# Substitutions in a nanobody against an ATPase epsilon subunit

The target is Na(+)-translocating ATPase subunit epsilon from Clostridia.

Target sequence: MKKYHLRITTPAGNIFDGDAVRLSVRGVMGDLAIMAGHIPFVTALEDGEIKIYLSDIEIKKITCSGGVLTVSKDMVQVLASTASYSQDV

Starting nanobody, numbered sequentially along the chain: QLQLVESGGGLVQAGGSLRLSCTASGRAILMGWFRQGPGKEREFVALILRIGDSTYYADSVKGRFTISRDNAKNTLYLQMNSLKSEDTAVYYCAADTAVTIEPEDYDYWGKGTRVTVSS

Co-folded model of the target and the binder:
């Protein structure tokens, strides 16, 4: 699977900065997945869990609030007011 | 299962126009058109996001093709103007939640509609 650069940033710093094969998020119009070969766009995210796929089987889960997804040709970025890995219950 | 049915293909002279339609059996976040020419791999043509009515086109069709969507009818359109022989292909409607131009990342496909552009 092709990889792309993904960054997830809060005011406290980057919670993720690396390569991903897939990013699954909840957009305001429904769930969506960002894959390699993506097109530029921007959308607000619903509060909730996002999934970062490092491979078909390696998945990181992050709970975000106040998020905006920005997709460019070179990078995918999530800017969130709060974000934490879901294992930090 | 989301089902997609294309229509509107046919034979047209170079410089002519065609309008393709794709009717979906349900609602999809992302819909787009791909094509496969003779002896070529399937390639991206255009897609439309529900978010902000954003559209995106392959460079080879930009300015000639227009993608649009009728949400009430769950129908996707591709208006093809100024057709060239290079546009000859089977055109496929595709849908998924994947935001990508890579065909391998789409789970739902129509059976395709043939467009032949003669000189």
């Amino acid at each position: 699977m092709k990889k792309y650069h993904l960054r997830i940033t809060t005011p406290a710093g980057n919670i993720f900065d690396g390569d991903a094969v897939r990013l699954s998020v909840r957009g305001v119009m429904g769930d969506l997945a960002i894959m390699a070969g993506h097109i530029p766009f921007v959308t607000a995210l619903e509060d909730g869990e996002i999934k970062i796929y490092l491979s078909d089987i390696e998945i990181k889960k992050i709970t975000c609030s106040g998020g905006v997804l920005t997709v460019s040709k070179d990078m995918v970025q999530v800017l969130a007011s709060t974000a934490s890995y879901s294992q930090d219950v | 299962q989301l089902q997609l049915v294309e229509s509107g293909g046919g034979l047209v002279q170079a410089g002519g126009s065609l309008r393709l339609s794709c009717t979906a059996s349900g609602r999809a976040i992302l819909m787009g058109w791909f094509r496969q020419g003779p002896g070529k791999e399937r390639e991206f043509v255009a897609l439309i996001l529900r978010i902000g009515d954003s559209t995106y086109y392959a460079d080879s069709v930009k300015g000639r093709f227009t993608i649009s969507r009728d949400n009430a009818k769950n129908t996707l359109y591709l208006q093809m103007n100024s057709l060239k022989s290079e546009d000859t292909a089977v055109y496929y409607c595709a849908a998924d939640t994947a935001v990508t131009i890579e065909p391998e990342d789409y789970d739902y496909w129509g059976k395709g509609t043939r467009v032949t552009v003669s000189s």

All structures and outcomes here are computed predictions, and none has been confirmed by experiment.

## E102Y

What happens when binder E102, which forms a salt bridge with target K2, becomes tyrosine?

The substitution is computed to be unfavorable, so the starting design remains the template, the best design so far. The variant cannot be placed reliably on the target, possibly because the charge pair is lost.

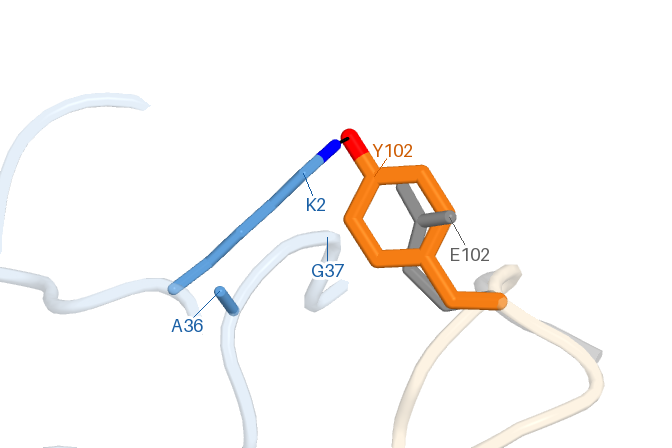
E102Y beside target K2, A36 and G37, with the old side chain gray, the new one orange and target residues blue. Dashes in these pictures mark polar contacts in a single prediction; the text follows the consensus of the predictions, so the two can differ.

## V99Y and I101T

Binder V99 touches target I34 and F41 and makes a backbone hydrogen bond with A33, while binder I101 makes one with target G37. How do tyrosine and threonine fare in their places?

The calculation disfavors the pair and leaves its placement uncertain. Tyrosine may be too bulky, or threonine too polar.

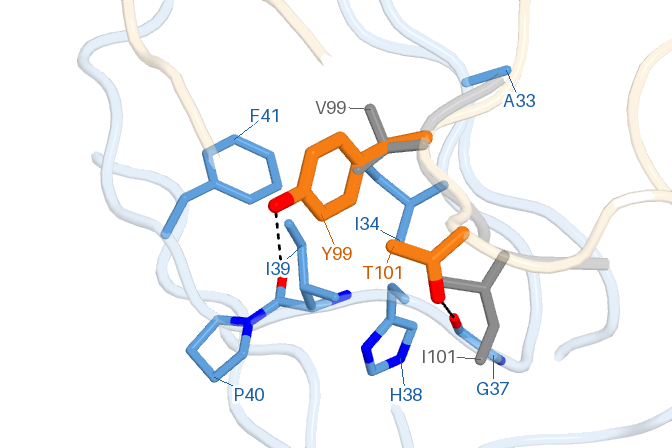
V99Y and I101T near target A33, I34, G37 and F41.

## T97W and E102Q

Binder T97 lies against target D31 and bonds to A33, backbone to backbone. What if it becomes tryptophan while E102, the partner of target K2, becomes glutamine?

A weaker binder is expected. No dependable complex emerges, and either the large ring or the lost charge could be responsible.

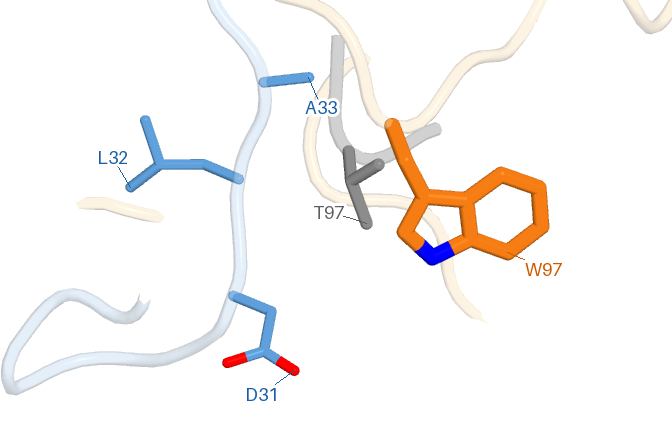
T97W beside target D31, L32 and A33.

## T97N

How does asparagine alone compare with binder T97 next to target D31 and A33?

It is disfavored by the calculation, with its contacts unresolved. Threonine's branched side chain may better support the extended backbone that pairs with the target strand.

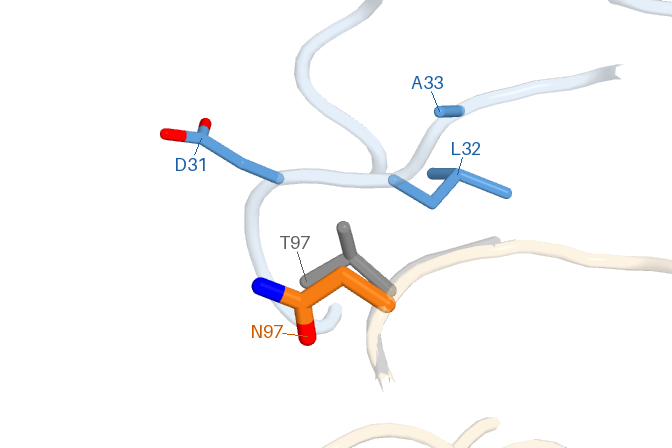
T97N with target D31, L32 and A33.

## I101L

Binder I101 rests on target G37 and bonds to its backbone. Does changing to the isomer leucine matter?

The change is computed to be unfavorable, and the binding geometry becomes uncertain. Size and hydrophobicity hardly differ, so shape probably matters here.

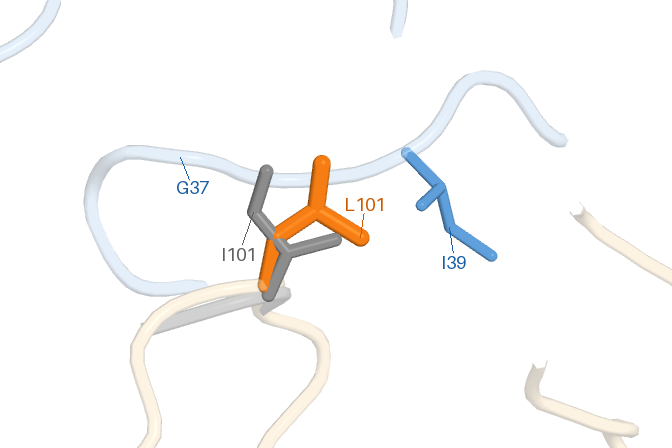
I101L near target G37 and I39.

## V99P and I101W

What do proline and tryptophan do in place of binder V99 and I101, the backbone partners of target A33 and G37?

This variant is expected to be a weaker binder, and its contacts cannot be trusted. Proline lacks the amide hydrogen used in strand pairing, and tryptophan may crowd the target loop.

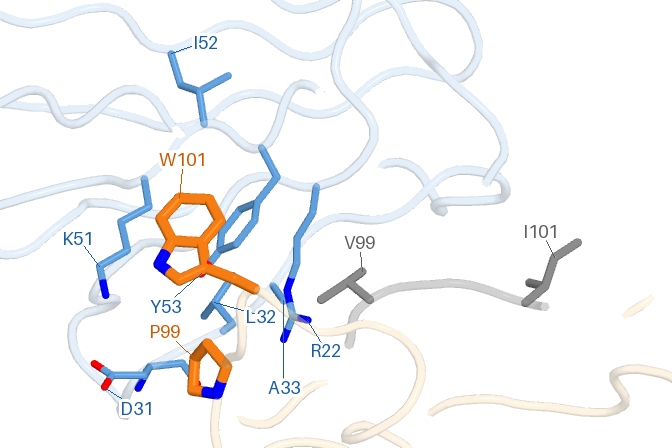
V99P and I101W laid onto the template's pose, with target residues including D31, L32 and A33.

## T97D

What follows when aspartate replaces binder T97, against target D31 and A33?

The calculation disfavors it and finds no settled arrangement. Repulsion from target D31 might contribute in this template, though neutral asparagine also loses out.

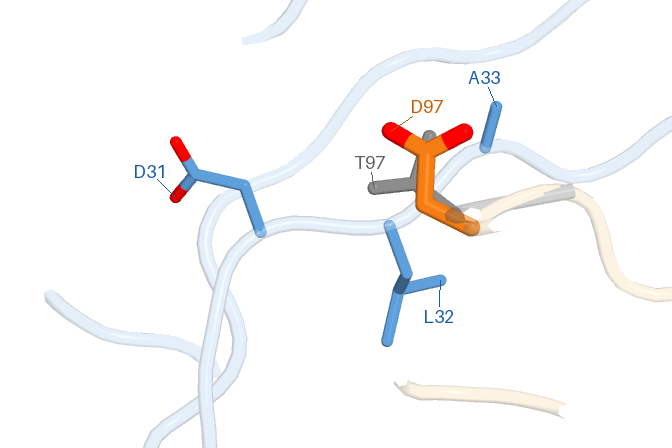
T97D beside target D31, L32 and A33.

## A98V and E102Y

Binder A98 only grazes target A33 and M35. What if it becomes valine while tyrosine replaces E102 and its salt bridge to target K2?

The pair is computed to be favorable and becomes the template. V98 sits against target M35, and Y102 covers target K2, A36 and G37. Since E102Y alone is disfavored, valine makes the difference here, perhaps by steadying the binder loop so that the ring can settle.

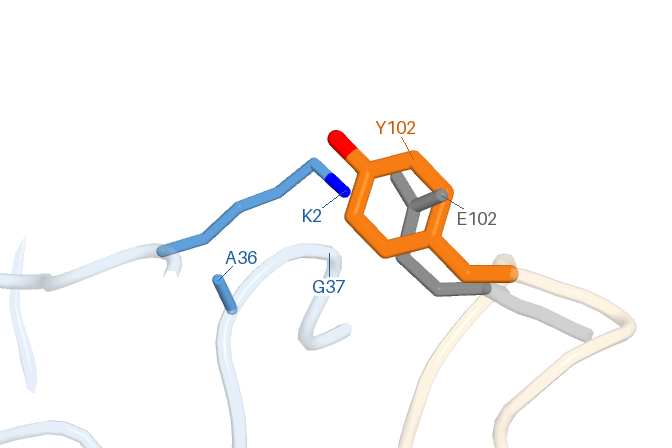
E102Y with target K2, A36 and G37.

## L49F and V98M

Binder L49 contacts target I39 and F41, and V98 contacts target M35. What do larger hydrophobic residues bring?

The calculation is essentially indifferent, and the template stays. F49 additionally reaches target M29, while M98 keeps M35. Elsewhere, binder Y56 meets target K73 and V99 gains a backbone bond to target M35, but binder I51 and D105 lose target T43 and M35, respectively. These shifts may cancel.

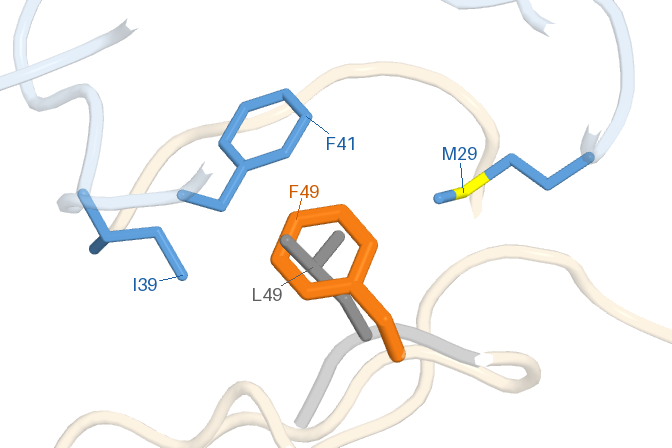
L49F among target M29, I39 and F41.

## T100D and Y102H

Binder T100 hydrogen-bonds to the backbone of target A36, and Y102 lies over target K2, A36 and G37. How do aspartate and histidine compare?

They are strongly disfavored by the calculation, which yields no credible placement. Aspartate cannot donate a hydrogen bond as threonine's hydroxyl can, and histidine offers a smaller ring. Either could matter.

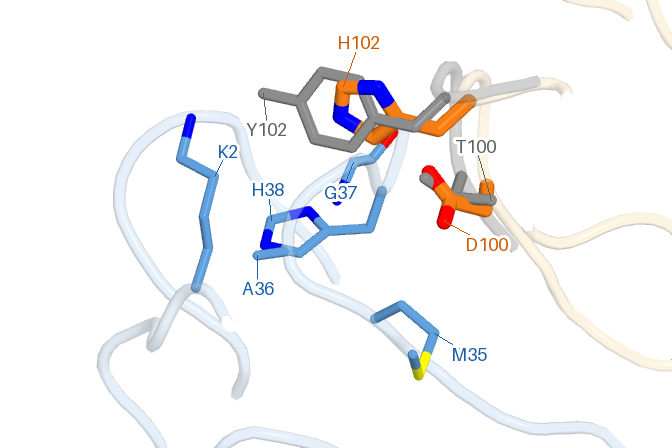
T100D and Y102H near target K2, M35, A36 and G37.

## I29H and R50M

Binder I29 lies along target G30, D31 and L32, whereas R50 just brushes target M29. What comes of histidine and methionine here?

A much weaker binder is expected, with no reliable contacts to inspect. Histidine may fit the strand poorly, or arginine may have an indirect role.

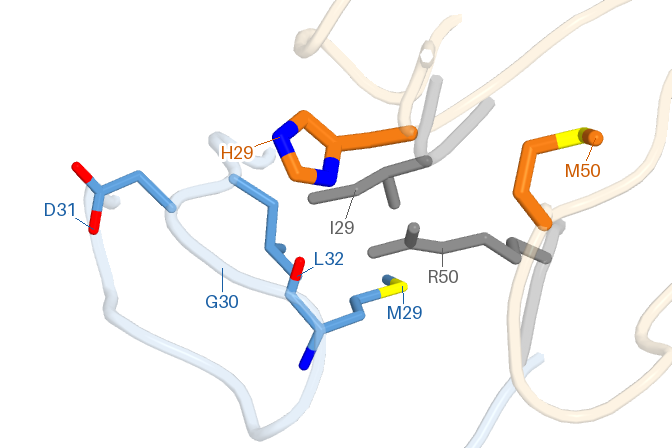
I29H and R50M by target M29, G30, D31 and L32.

## L47I and Y102F

Binder L47 touches target I39, and Y102 meets target K2, A36 and G37. What is the effect of a conservative substitution at each?

Together they are computed to be unfavorable. The complex is poorly defined, so altered branching and the missing hydroxyl both remain possible causes.

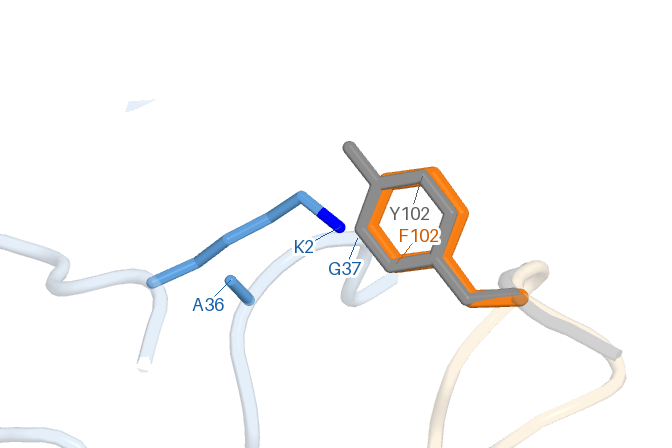
Y102F beside target K2, A36 and G37.

## T97Y and I101T

What if binder T97 and I101, paired through their backbones with target A33 and G37, become tyrosine and threonine?

The calculation strongly disfavors this variant and leaves its position in doubt. As in earlier pairs, an aromatic residue at 97 or lost hydrophobic bulk at 101 may be costly, but neither is tested alone.

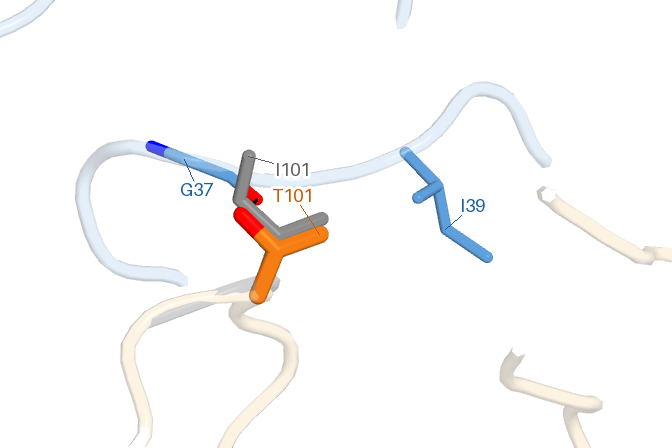
I101T near target G37 and I39.

## L30V

Binder L30 has no consistent contact with the target. What does shortening it to valine do?

The variant is expected to be a much stronger binder and becomes the template. V30 has no consistent contact either, while binder I51 gains target F41 and binder V99 loses target I39. These contacts do not explain so large an effect; valine may help position the binding loops.

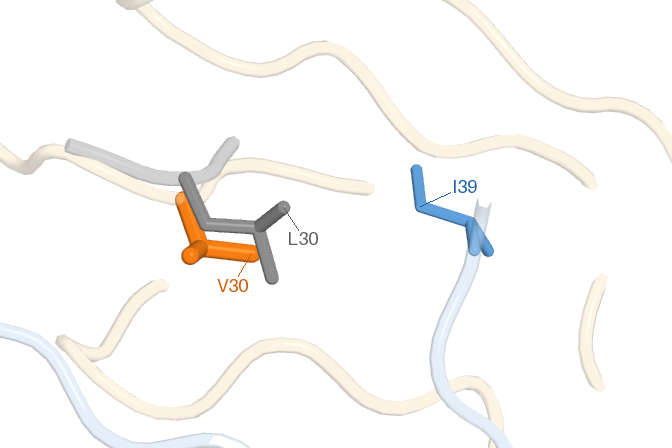
L30V shown with target I39.

## T97D and D105Y

Binder T97 bonds to the backbone of target A33, and D105 leans on target M35. How do aspartate and tyrosine fare together?

The calculation favors them, and both enter the template. D97 keeps the backbone bond. Y105 retains target M35 and hydrogen-bonds to the backbone of K2, while binder V99 adds a backbone bond to target M35. Tyrosine's reach plausibly helps, given that T97D alone is disfavored earlier, but the template has changed and neither substitution is isolated here.

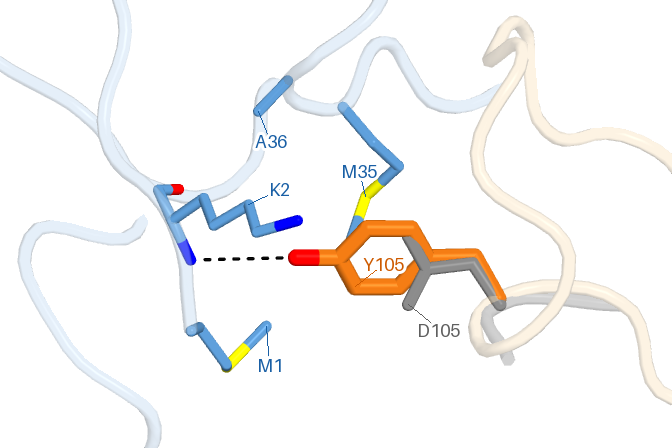
D105Y beside target M1, K2, M35 and A36.

## L49I and D97R

Binder L49 touches target I39 and F41, and D97 pairs with target A33. What happens with isoleucine and arginine?

The pair is computed to be unfavorable, so the template stands. Both positions keep their contacts, but binder V99 loses its backbone bond to target M35, suggesting a small shift of the loop. No salt bridge appears between arginine and target D31.

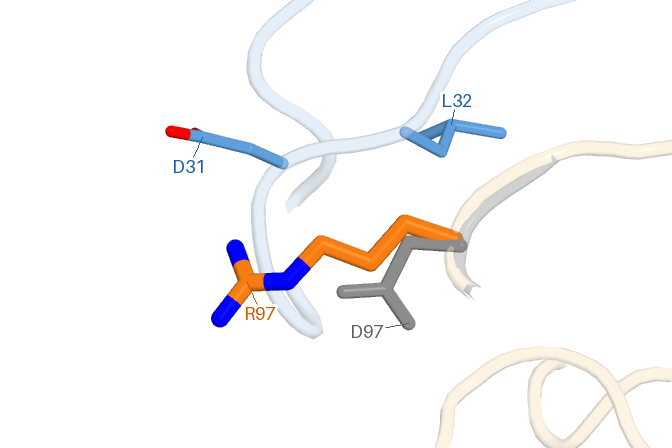
D97R near target D31 and L32.

## The resulting design

The best design carries L30V, T97D, A98V, E102Y and D105Y. Its interface is predicted with confidence, and it is expected to be a much stronger binder than the start.

Final sequence: QLQLVESGGGLVQAGGSLRLSCTASGRAIVMGWFRQGPGKEREFVALILRIGDSTYYADSVKGRFTISRDNAKNTLYLQMNSLKSEDTAVYYCAADDVVTIYPEYYDYWGKGTRVTVSS

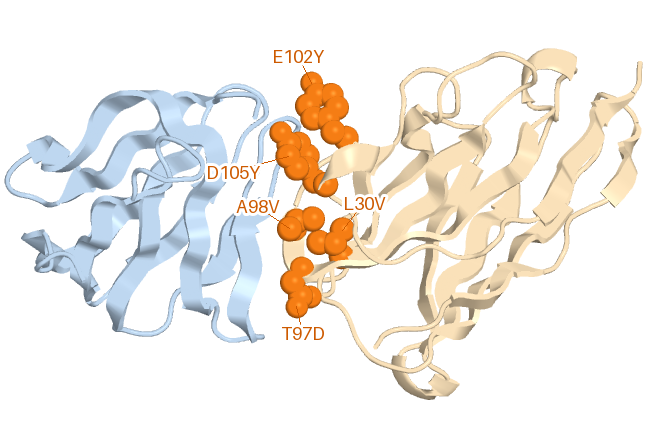
The whole final complex, with the target pale blue, the binder pale orange and side chains that differ from the start as orange spheres.

## What does this target want from a binder?

The predictions favor a loop whose backbone pairs with target A33, M35 and G37 through binder positions 97, 99 and 101. They favor valine at 98 and 99, threonine at 100 to bond with target A36, and isoleucine at 101. With V98 present, tyrosines at 102 and 105 suit the surface around target K2 and M35. Small polar residues serve at 97: threonine, or aspartate in the final combination.

Hydrophobic binder residues L47, L49 and I51 cover target M29, I39, F41 and T43, and binder Y56 reaches target I39 and K73. Valine at binder position 30 is strongly favored despite lacking steady target contact.

The predictions argue against leucine at 101, asparagine at 97 and tyrosine at 102 without V98. Less certainly, because the evidence comes from paired substitutions, they discourage bulky residues at 97 and replacing I29, V99, T100 or Y102.